Mutating a minibinder against an SRPBCC family protein

The target is an SRPBCC family protein from Rhodobacterales.

Target sequence: MEFTTQQDIDAPSEFVFECLSDFQSFEKAALRRGADVQRVDNLAELGLGARWDVAFSFRGKSRDVSVELVEFAPSDKAAYRASGQGIEAVMGIELVPMSRSRTRMVTTVGMEAKTLSARLLLQSMKLAKGQIGKRFDGMMGDYAKQLGKRHAKRSA

Starting binder: SKERLARIALERFDEVFDVPDDEEIEADGEPDEDEELVDFVAAIVYLFKRPMYVAAVGADGVQ

Predicted structure:
């Protein structure tokens, strides 16, 4: 099952990618909210193949998710694989420079099942795919607008 | 029960999409086995939402 959205951002692709790949800030923000974030790869520097074990609270229970960076091409694209409980989700982001100051961000979220119960769930979720996709597109549009505003504010 | 799971999934995703970026989502009861799996899929989406927010507002804008 897959959702795709396309958003135009008033910023260069280099700026957008820097914001989207600030892993230290992402880890810090997660830790401040009480998440348990542990690097579990042996890489000297963050990049392709980086892996995290994340435990966080959602709906009153601790959730354990394994996250891996499976694509990492600076200013071009990145993709993250999240897995647990028989579900594998991949969030991919591709940046297309429309000009020196404008970027098209194509975001894809794909989900696959590794167990029978997960497969039945994903099949059931297809009935709501249109409505979920519309909400996803709206959320990504709001973040795209904020990225453009963030870029405009750094022009000193 | 396909229709039931689809309705639950839509509710959970709407909750994730609507939650303010500085708040947590609380449960309103005990889920059954199928609902727990829906909650896990929603939790994955919630996990991805937080880095997007940090990217959008910058580290100084996050509490």
């Amino acid at each position: 099952m897959e959702f795709t959205t396309q958003q135009d951002i008033d910023a260069p692709s280099e700026f957008v990618f820097e914001c989207l790949s600030d892993f230290q800030s992402f880890e810090k923000a997660a830790l401040r909210r009480g998440a348990d974030v542990q690097r579990v790869d042996n890489l000297a520097e963050l990049g392709l193949g980086a892996r995290w074990d994340v435990a966080f609270s959602f709906r009153g229970k601790s959730r354990d998710v394994s996250v891996e960076l499976v694509e990492f091409a600076p200013s071009d694209k990145a993709a993250y694989r999240a897995s647990g409980q028989g579900i594998e989700a991949v969030m991919g982001i591709e940046l297309v420079p429309m000009s020196r100051s404008r970027t098209r961000m194509v975001t894809t979220v794909g989900m696959e099942a590794k167990t029978l119960s997960a497969r039945l769930l994903l099949q059931s979720m297809k009935l709501a795919k249109g409505q979920i996709g519309k909400r996803f597109d709206g959320m990504m549009g709001d973040y795209a607008k904020q990225l453009g505003k963030r870029h405009a504010k750094r022009s000193a | 029960s396909k229709e039931r799971l689809a309705r639950i999934a839509l509710e959970r995703f709407d909750e994730v999409f609507d939650v303010p970026d500085d708040e947590e989502i609380e449960a309103d009861g005990e889920p059954d086995e199928d609902e727990e799996l829906v909650d896990f899929v929603a939790a994955i989406v919630y996990l991805f939402k937080r880095p997007m927010y940090v990217a959008a507002v910058g580290a100084d804008g996050v509490q």

All structures and outcomes here are computed, and none has been tested experimentally.

The variant E3D+I25A+A27Y ranks worse than the starting binder, which remains the parent sequence. Binder loop residue Ile25 packs against target Phe58 and Arg59 and forms a backbone hydrogen bond with Arg59. Alanine loses both the packing and the bond, the likeliest cost, since binder Tyr27 still rests on Arg59 and position 3 only grazes the target.

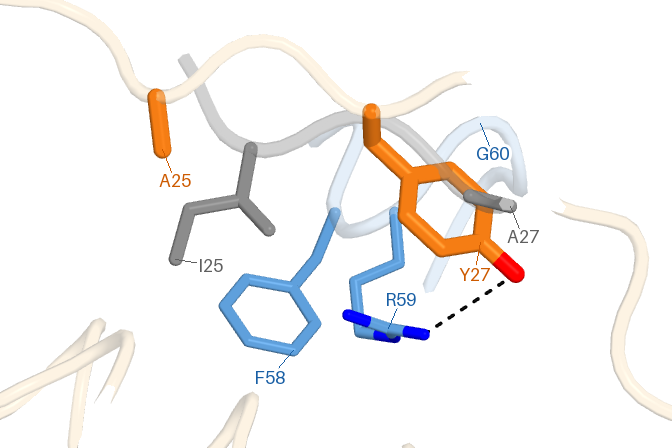
I25A and A27Y beside target Phe58, Arg59 and Gly60, with old side chains in gray, new ones in orange and target residues in blue. Throughout, dashed lines are the polar contacts of just the one model drawn; some don't hold up in repeat predictions, and the text doesn't count them.

F13L+D14N+V62A is predicted to strengthen binding and becomes the parent sequence. In the binder's first helix, Leu13 keeps target Ile132 but gives up Met125, and Asn14 replaces a salt bridge to target Arg135 with a hydrogen bond. Near the binder's end, Ala62 gains a backbone hydrogen bond to target Arg32. That bond may help, but no mutation is tested alone.

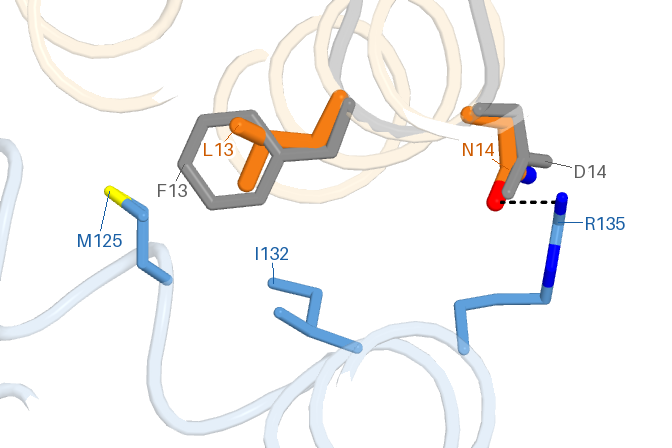
F13L and D14N with target Met125, Ile132 and Arg135.

L10I+E15M+A56K ranks far worse. Binder Met15 cannot form the salt bridge that glutamate makes with target Arg59. Binder Ile10 moves from target Gln131 to Ala128, and Lys56, in the binder's second helix, keeps target Gln146 but leaves Tyr143. The lost charge pair is one plausible cause.

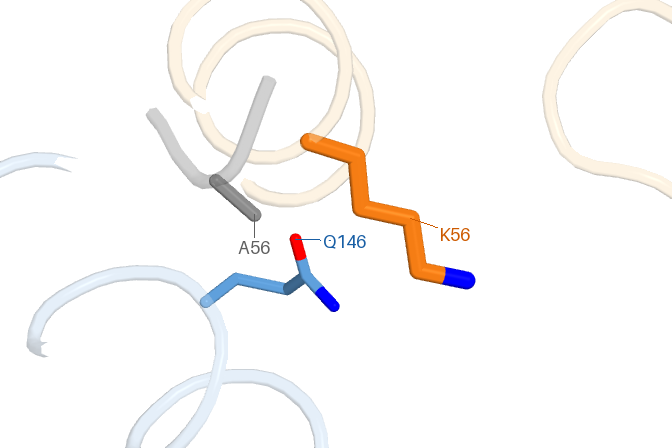
A56K near target Gln146, with the old binder laid onto the new pose.

E15Y+L37K+A56V is also a much poorer predicted binder. It finds no reliable binding mode, so only the old contacts can guide us. Binder Glu15 is again removed, and a charged lysine replaces binder Leu37, which lies against target Ile87, Ser117, Ala118 and Leu121. Burying a charge in that largely nonpolar patch would probably be costly.

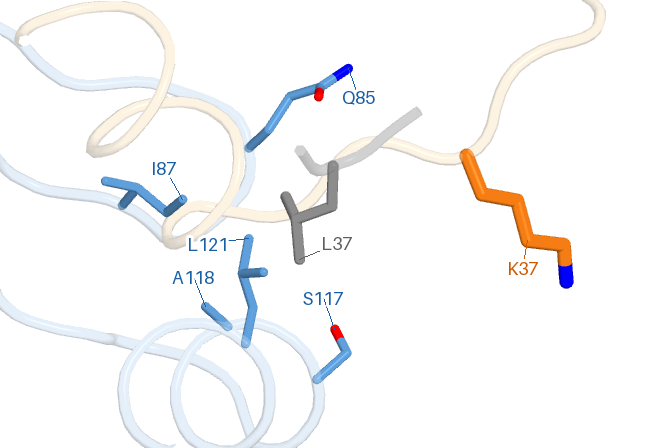
L37K laid onto the earlier pose, among target Gln85, Ile87, Ser117, Ala118 and Leu121.

K2P+D21P+P51F ranks better and is carried forward as the parent sequence. In the binder's second helix, Pro51 packs only against target Phe26, whereas phenylalanine also reaches Leu20, Phe23, Tyr80 and Met91. Filling this hydrophobic pocket and removing a proline from within a helix could both help. Binder Pro2 keeps the contact with target Ser124, while Pro21 gives up a hydrogen bond to target Tyr143.

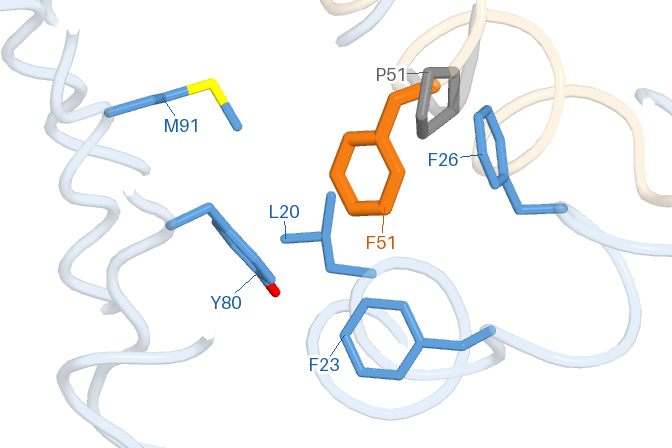
P51F among target Leu20, Phe23, Phe26, Tyr80 and Met91.

L10Y+E36I+F51L is predicted to weaken binding greatly, and the binder shifts on the target. Binder Leu51 now meets target Ile87 and Met125, away from the pocket. Binder Ile36 loses glutamate's salt bridge to target Lys61 and lands by Gln146, Leu147 and Arg150, while Tyr10 retains target Gln131. With the whole pose changed, blame is hard to assign.

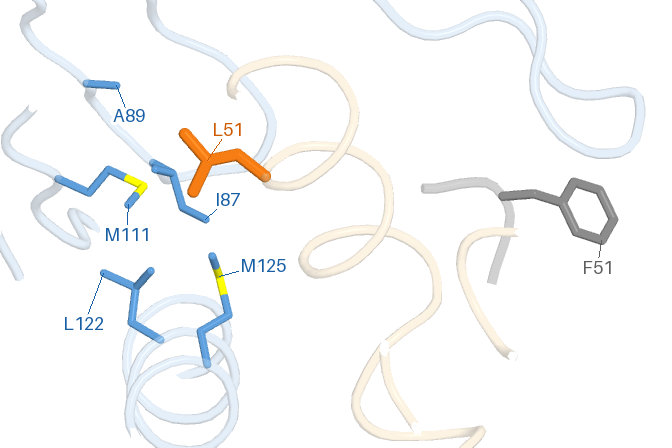
F51L with target Ile87, Ala89, Met111, Leu122 and Met125, the old binder laid onto the new pose.

A6R+R12K+R50M ranks worse. Binder Arg6 adds target Ala128 to its contact with Leu127. Binder Lys12 stops packing on target Arg59 yet keeps a positive charge near it, while Met50 removes a similar repulsion with target Arg33. Backbone hydrogen bonds to Arg33 also rearrange, and the contacts offer no clear cause.

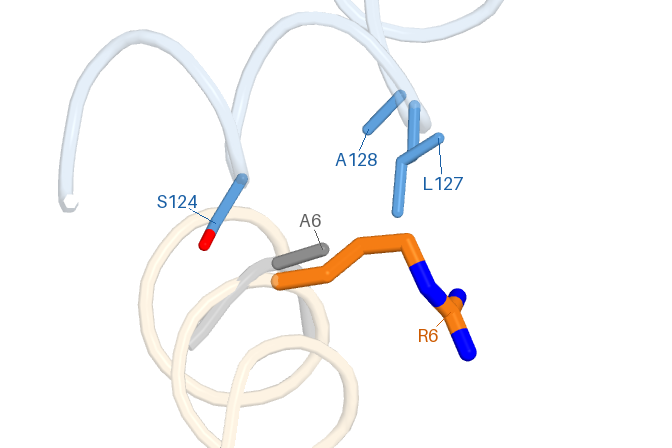
A6R beside target Ser124, Leu127 and Ala128.

L13D+E24A+A55S is a poorer predicted binder too. Binder Asp13 puts a carboxylate against the nonpolar target Ile132, a likely penalty. Binder Ser55 adds a hydrogen bond to the backbone of target Cys19, but the variant ranks lower despite it. Binder position 24 hardly reaches the target with either side chain.

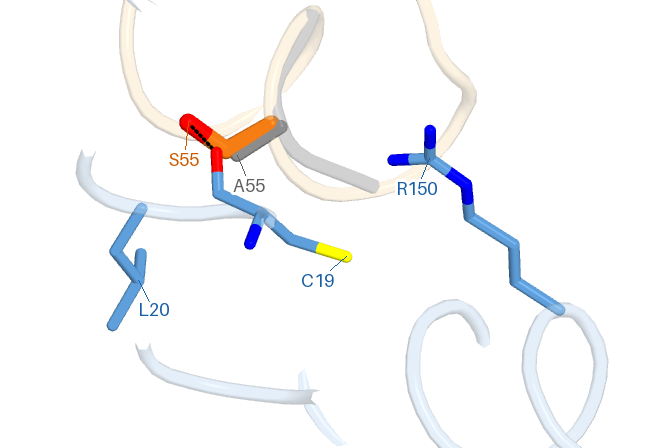
A55S with target Cys19, Leu20 and Arg150.

E36S+Y46M+F51I ranks about level with the parent sequence, which is kept. Binder Ser36 loses the salt bridge to target Lys61, and Met46 keeps target Phe58 but not tyrosine's hydrogen bond to Arg33. Binder Ile51 holds only Phe26 and Met91 in the target pocket. An aromatic ring at 51 therefore seems dispensable, at least in this combination.

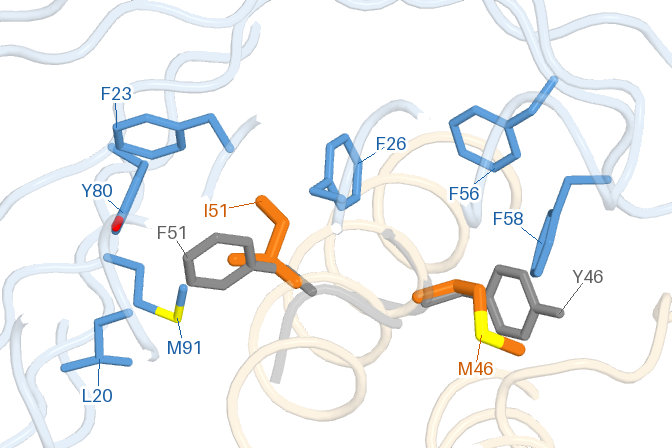
F51I and Y46M with target Leu20, Phe23, Phe26, Phe56, Phe58, Tyr80 and Met91.

E3Q+L47Y+R50M leaves predicted binding essentially unchanged and is not adopted. Binder Tyr47 keeps target Phe26 and Phe56 and trades Val65 for Val54 and Val67, so this site appears to accept a larger ring. Binder Gln3 stays peripheral. Met50 again removes the repulsion with target Arg33 without a net gain.

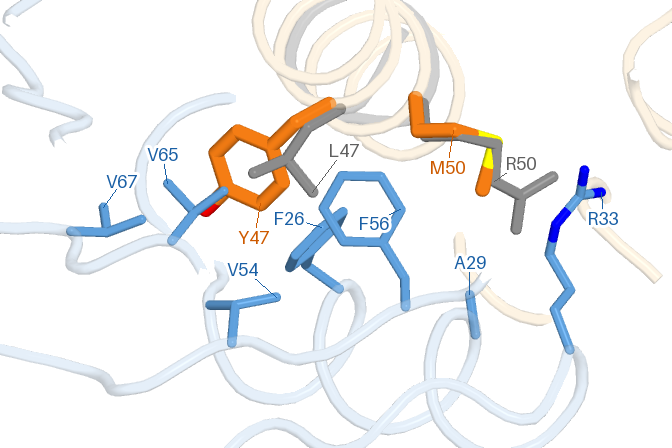
L47Y and R50M with target Phe26, Ala29, Arg33, Val54, Phe56, Val65 and Val67.

P2K+E26A+A43S also ranks much the same, so the parent sequence stands. Binder Ser43 is small enough to keep alanine's contacts with target Phe56, Phe58 and Arg63, and position 26 only skims target Arg59. The restored binder Lys2 touches target Leu120 and Ser124, and the tie suggests that Pro2 contributed little to the earlier gain.

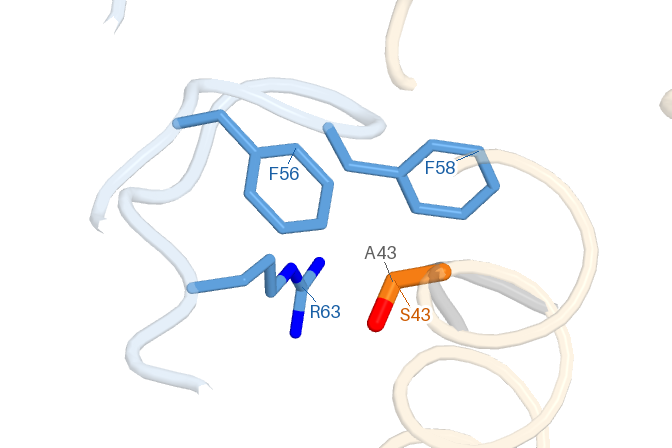
A43S against target Phe56, Phe58 and Arg63.

N14V+F17A+A43P ranks far worse, with no dependable placement on the target. Valine cannot make binder Asn14's hydrogen bond to target Arg135, and alanine removes the ring that binder Phe17 lays against target Arg135, Phe136 and Met139. Since serine is tolerated at binder position 43, proline there may do harm by distorting the helix.

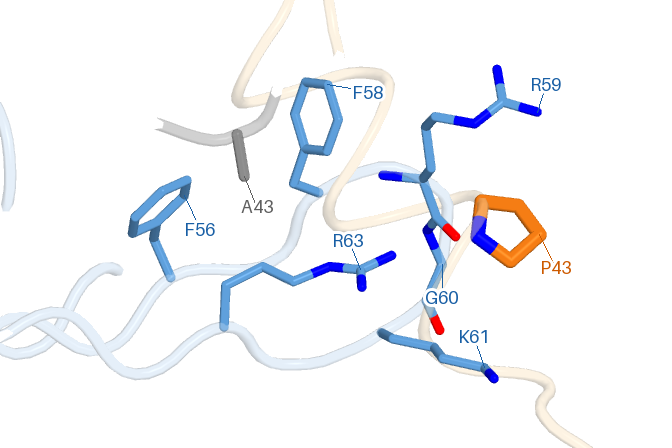
A43P laid onto the earlier pose, near target Phe56, Phe58, Arg59, Gly60, Lys61 and Arg63.

F17L+M52F+Y53S is predicted to weaken binding. Binder Leu17 loses target Phe136, and Ser53 offers target Tyr143 less surface than tyrosine does. Binder Phe52 extends to target Met91, Ile93 and Thr107, but neighboring Phe51 loses target Phe23. The larger ring may crowd the pocket, or its benefit may be outweighed by the two smaller side chains.

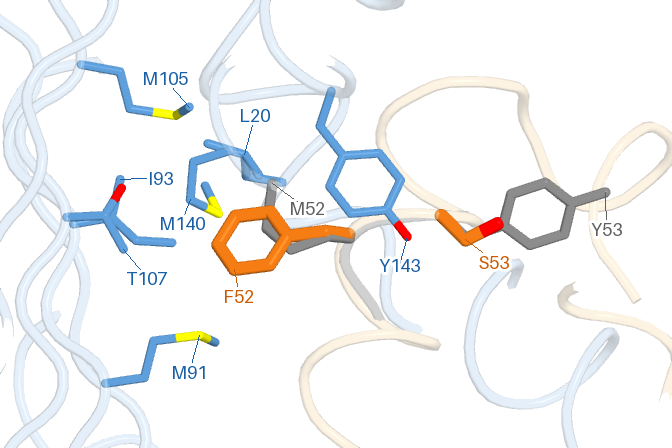
M52F and Y53S with target Leu20, Met91, Ile93, Met105, Thr107, Met140 and Tyr143.

A9M+E36S+L37M is a comparable predicted binder and does not replace the parent sequence. Binder Met9 adds target Leu121 to Met125, while Met37 keeps target Ser117 and Leu121 but loses Ile87 and Ala118. Methionine preserves the nonpolar character that lysine would disrupt. Binder Ser36 appears in a second tie, suggesting that the salt bridge to target Lys61 matters little.

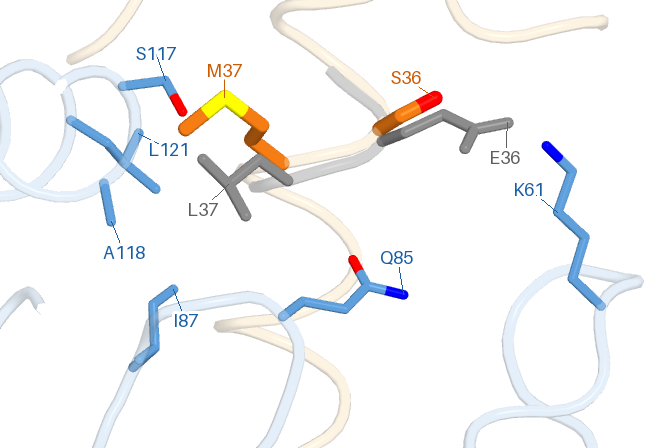
L37M and E36S with target Lys61, Gln85, Ile87, Ser117, Ala118 and Leu121.

E15P+D18F+A55V ranks much worse. Binder Pro15 loses the salt bridge to target Arg59 and may bend the first helix, while Phe18 exchanges a salt bridge to target Arg135 for packing. Binder Val55 adds target Leu147 to its contacts. Every variant replacing Glu15 has fared badly, which points to its charge, though other mutations always accompany the change.

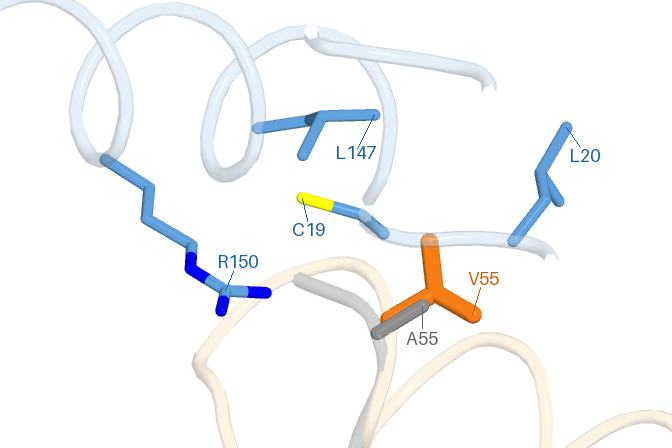
A55V among target Cys19, Leu20, Leu147 and Arg150.

I8L+D34E+G61Q is predicted to strengthen binding and becomes the parent sequence. None of these binder positions steadily touches the target, before or after. Elsewhere, binder Ala56 picks up target Tyr143 and binder Leu47 loses target Phe26. The contacts do not explain the gain, though leucine and glutamate generally suit helices better than isoleucine and aspartate.

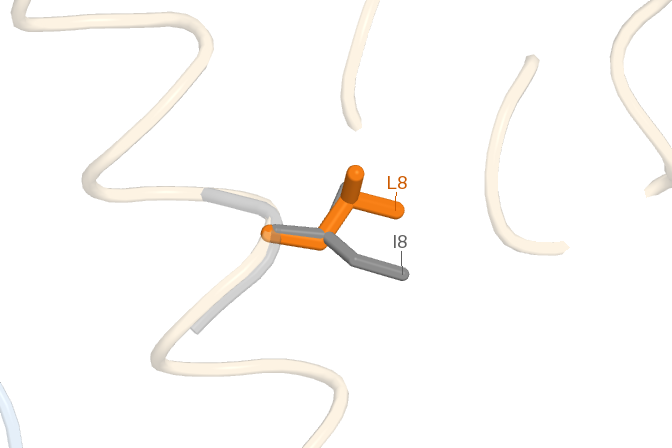
I8L, with no target residue close enough to be drawn.

The best design overall combines F13L+D14N+V62A, K2P+D21P+P51F and I8L+D34E+G61Q. It ranks far better than the start, and its interface is modelled with confidence.

Final binder: SPERLARLALERLNEVFDVPPDEEIEADGEPDEEEELVDFVAAIVYLFKRFMYVAAVGADQAQ

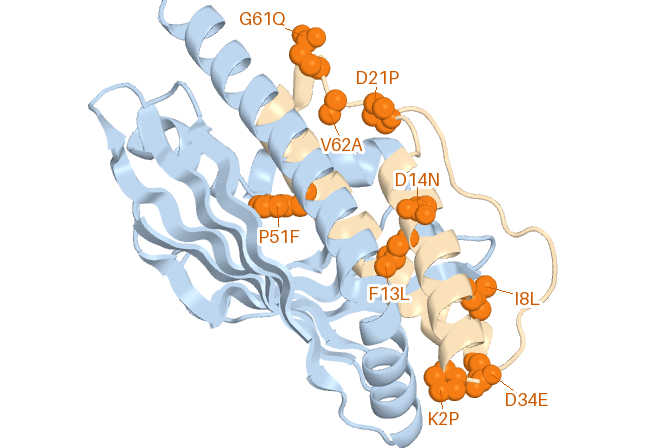
The final complex, with the target in pale blue, the binder in pale orange and side chains that differ from the start as orange spheres.

Against this target, the predictions favor a binder whose second helix presents a broad hydrophobic face. Position 51 does well with phenylalanine in the pocket around target Phe26 and Met91, with isoleucine tolerated and methionine beside it at 52. Position 47 accepts leucine or tyrosine, 37 suits leucine or methionine, and 43 suits a small residue against target Phe56 and Phe58. In the first helix and loop, the predictions favor leucine at 13, phenylalanine at 17 and isoleucine at 25, with Glu15 facing target Arg59 and Asn14 and Asp18 facing target Arg135.

They disfavor charges at binder positions 13 and 37, proline at 15 or 43, and loss of the salt bridges from Glu15 and Asp18. Replacements of binder Leu10, Ala55 and Ala56 also appear only in poorer variants. Each preference is inferred from mutations made in groups.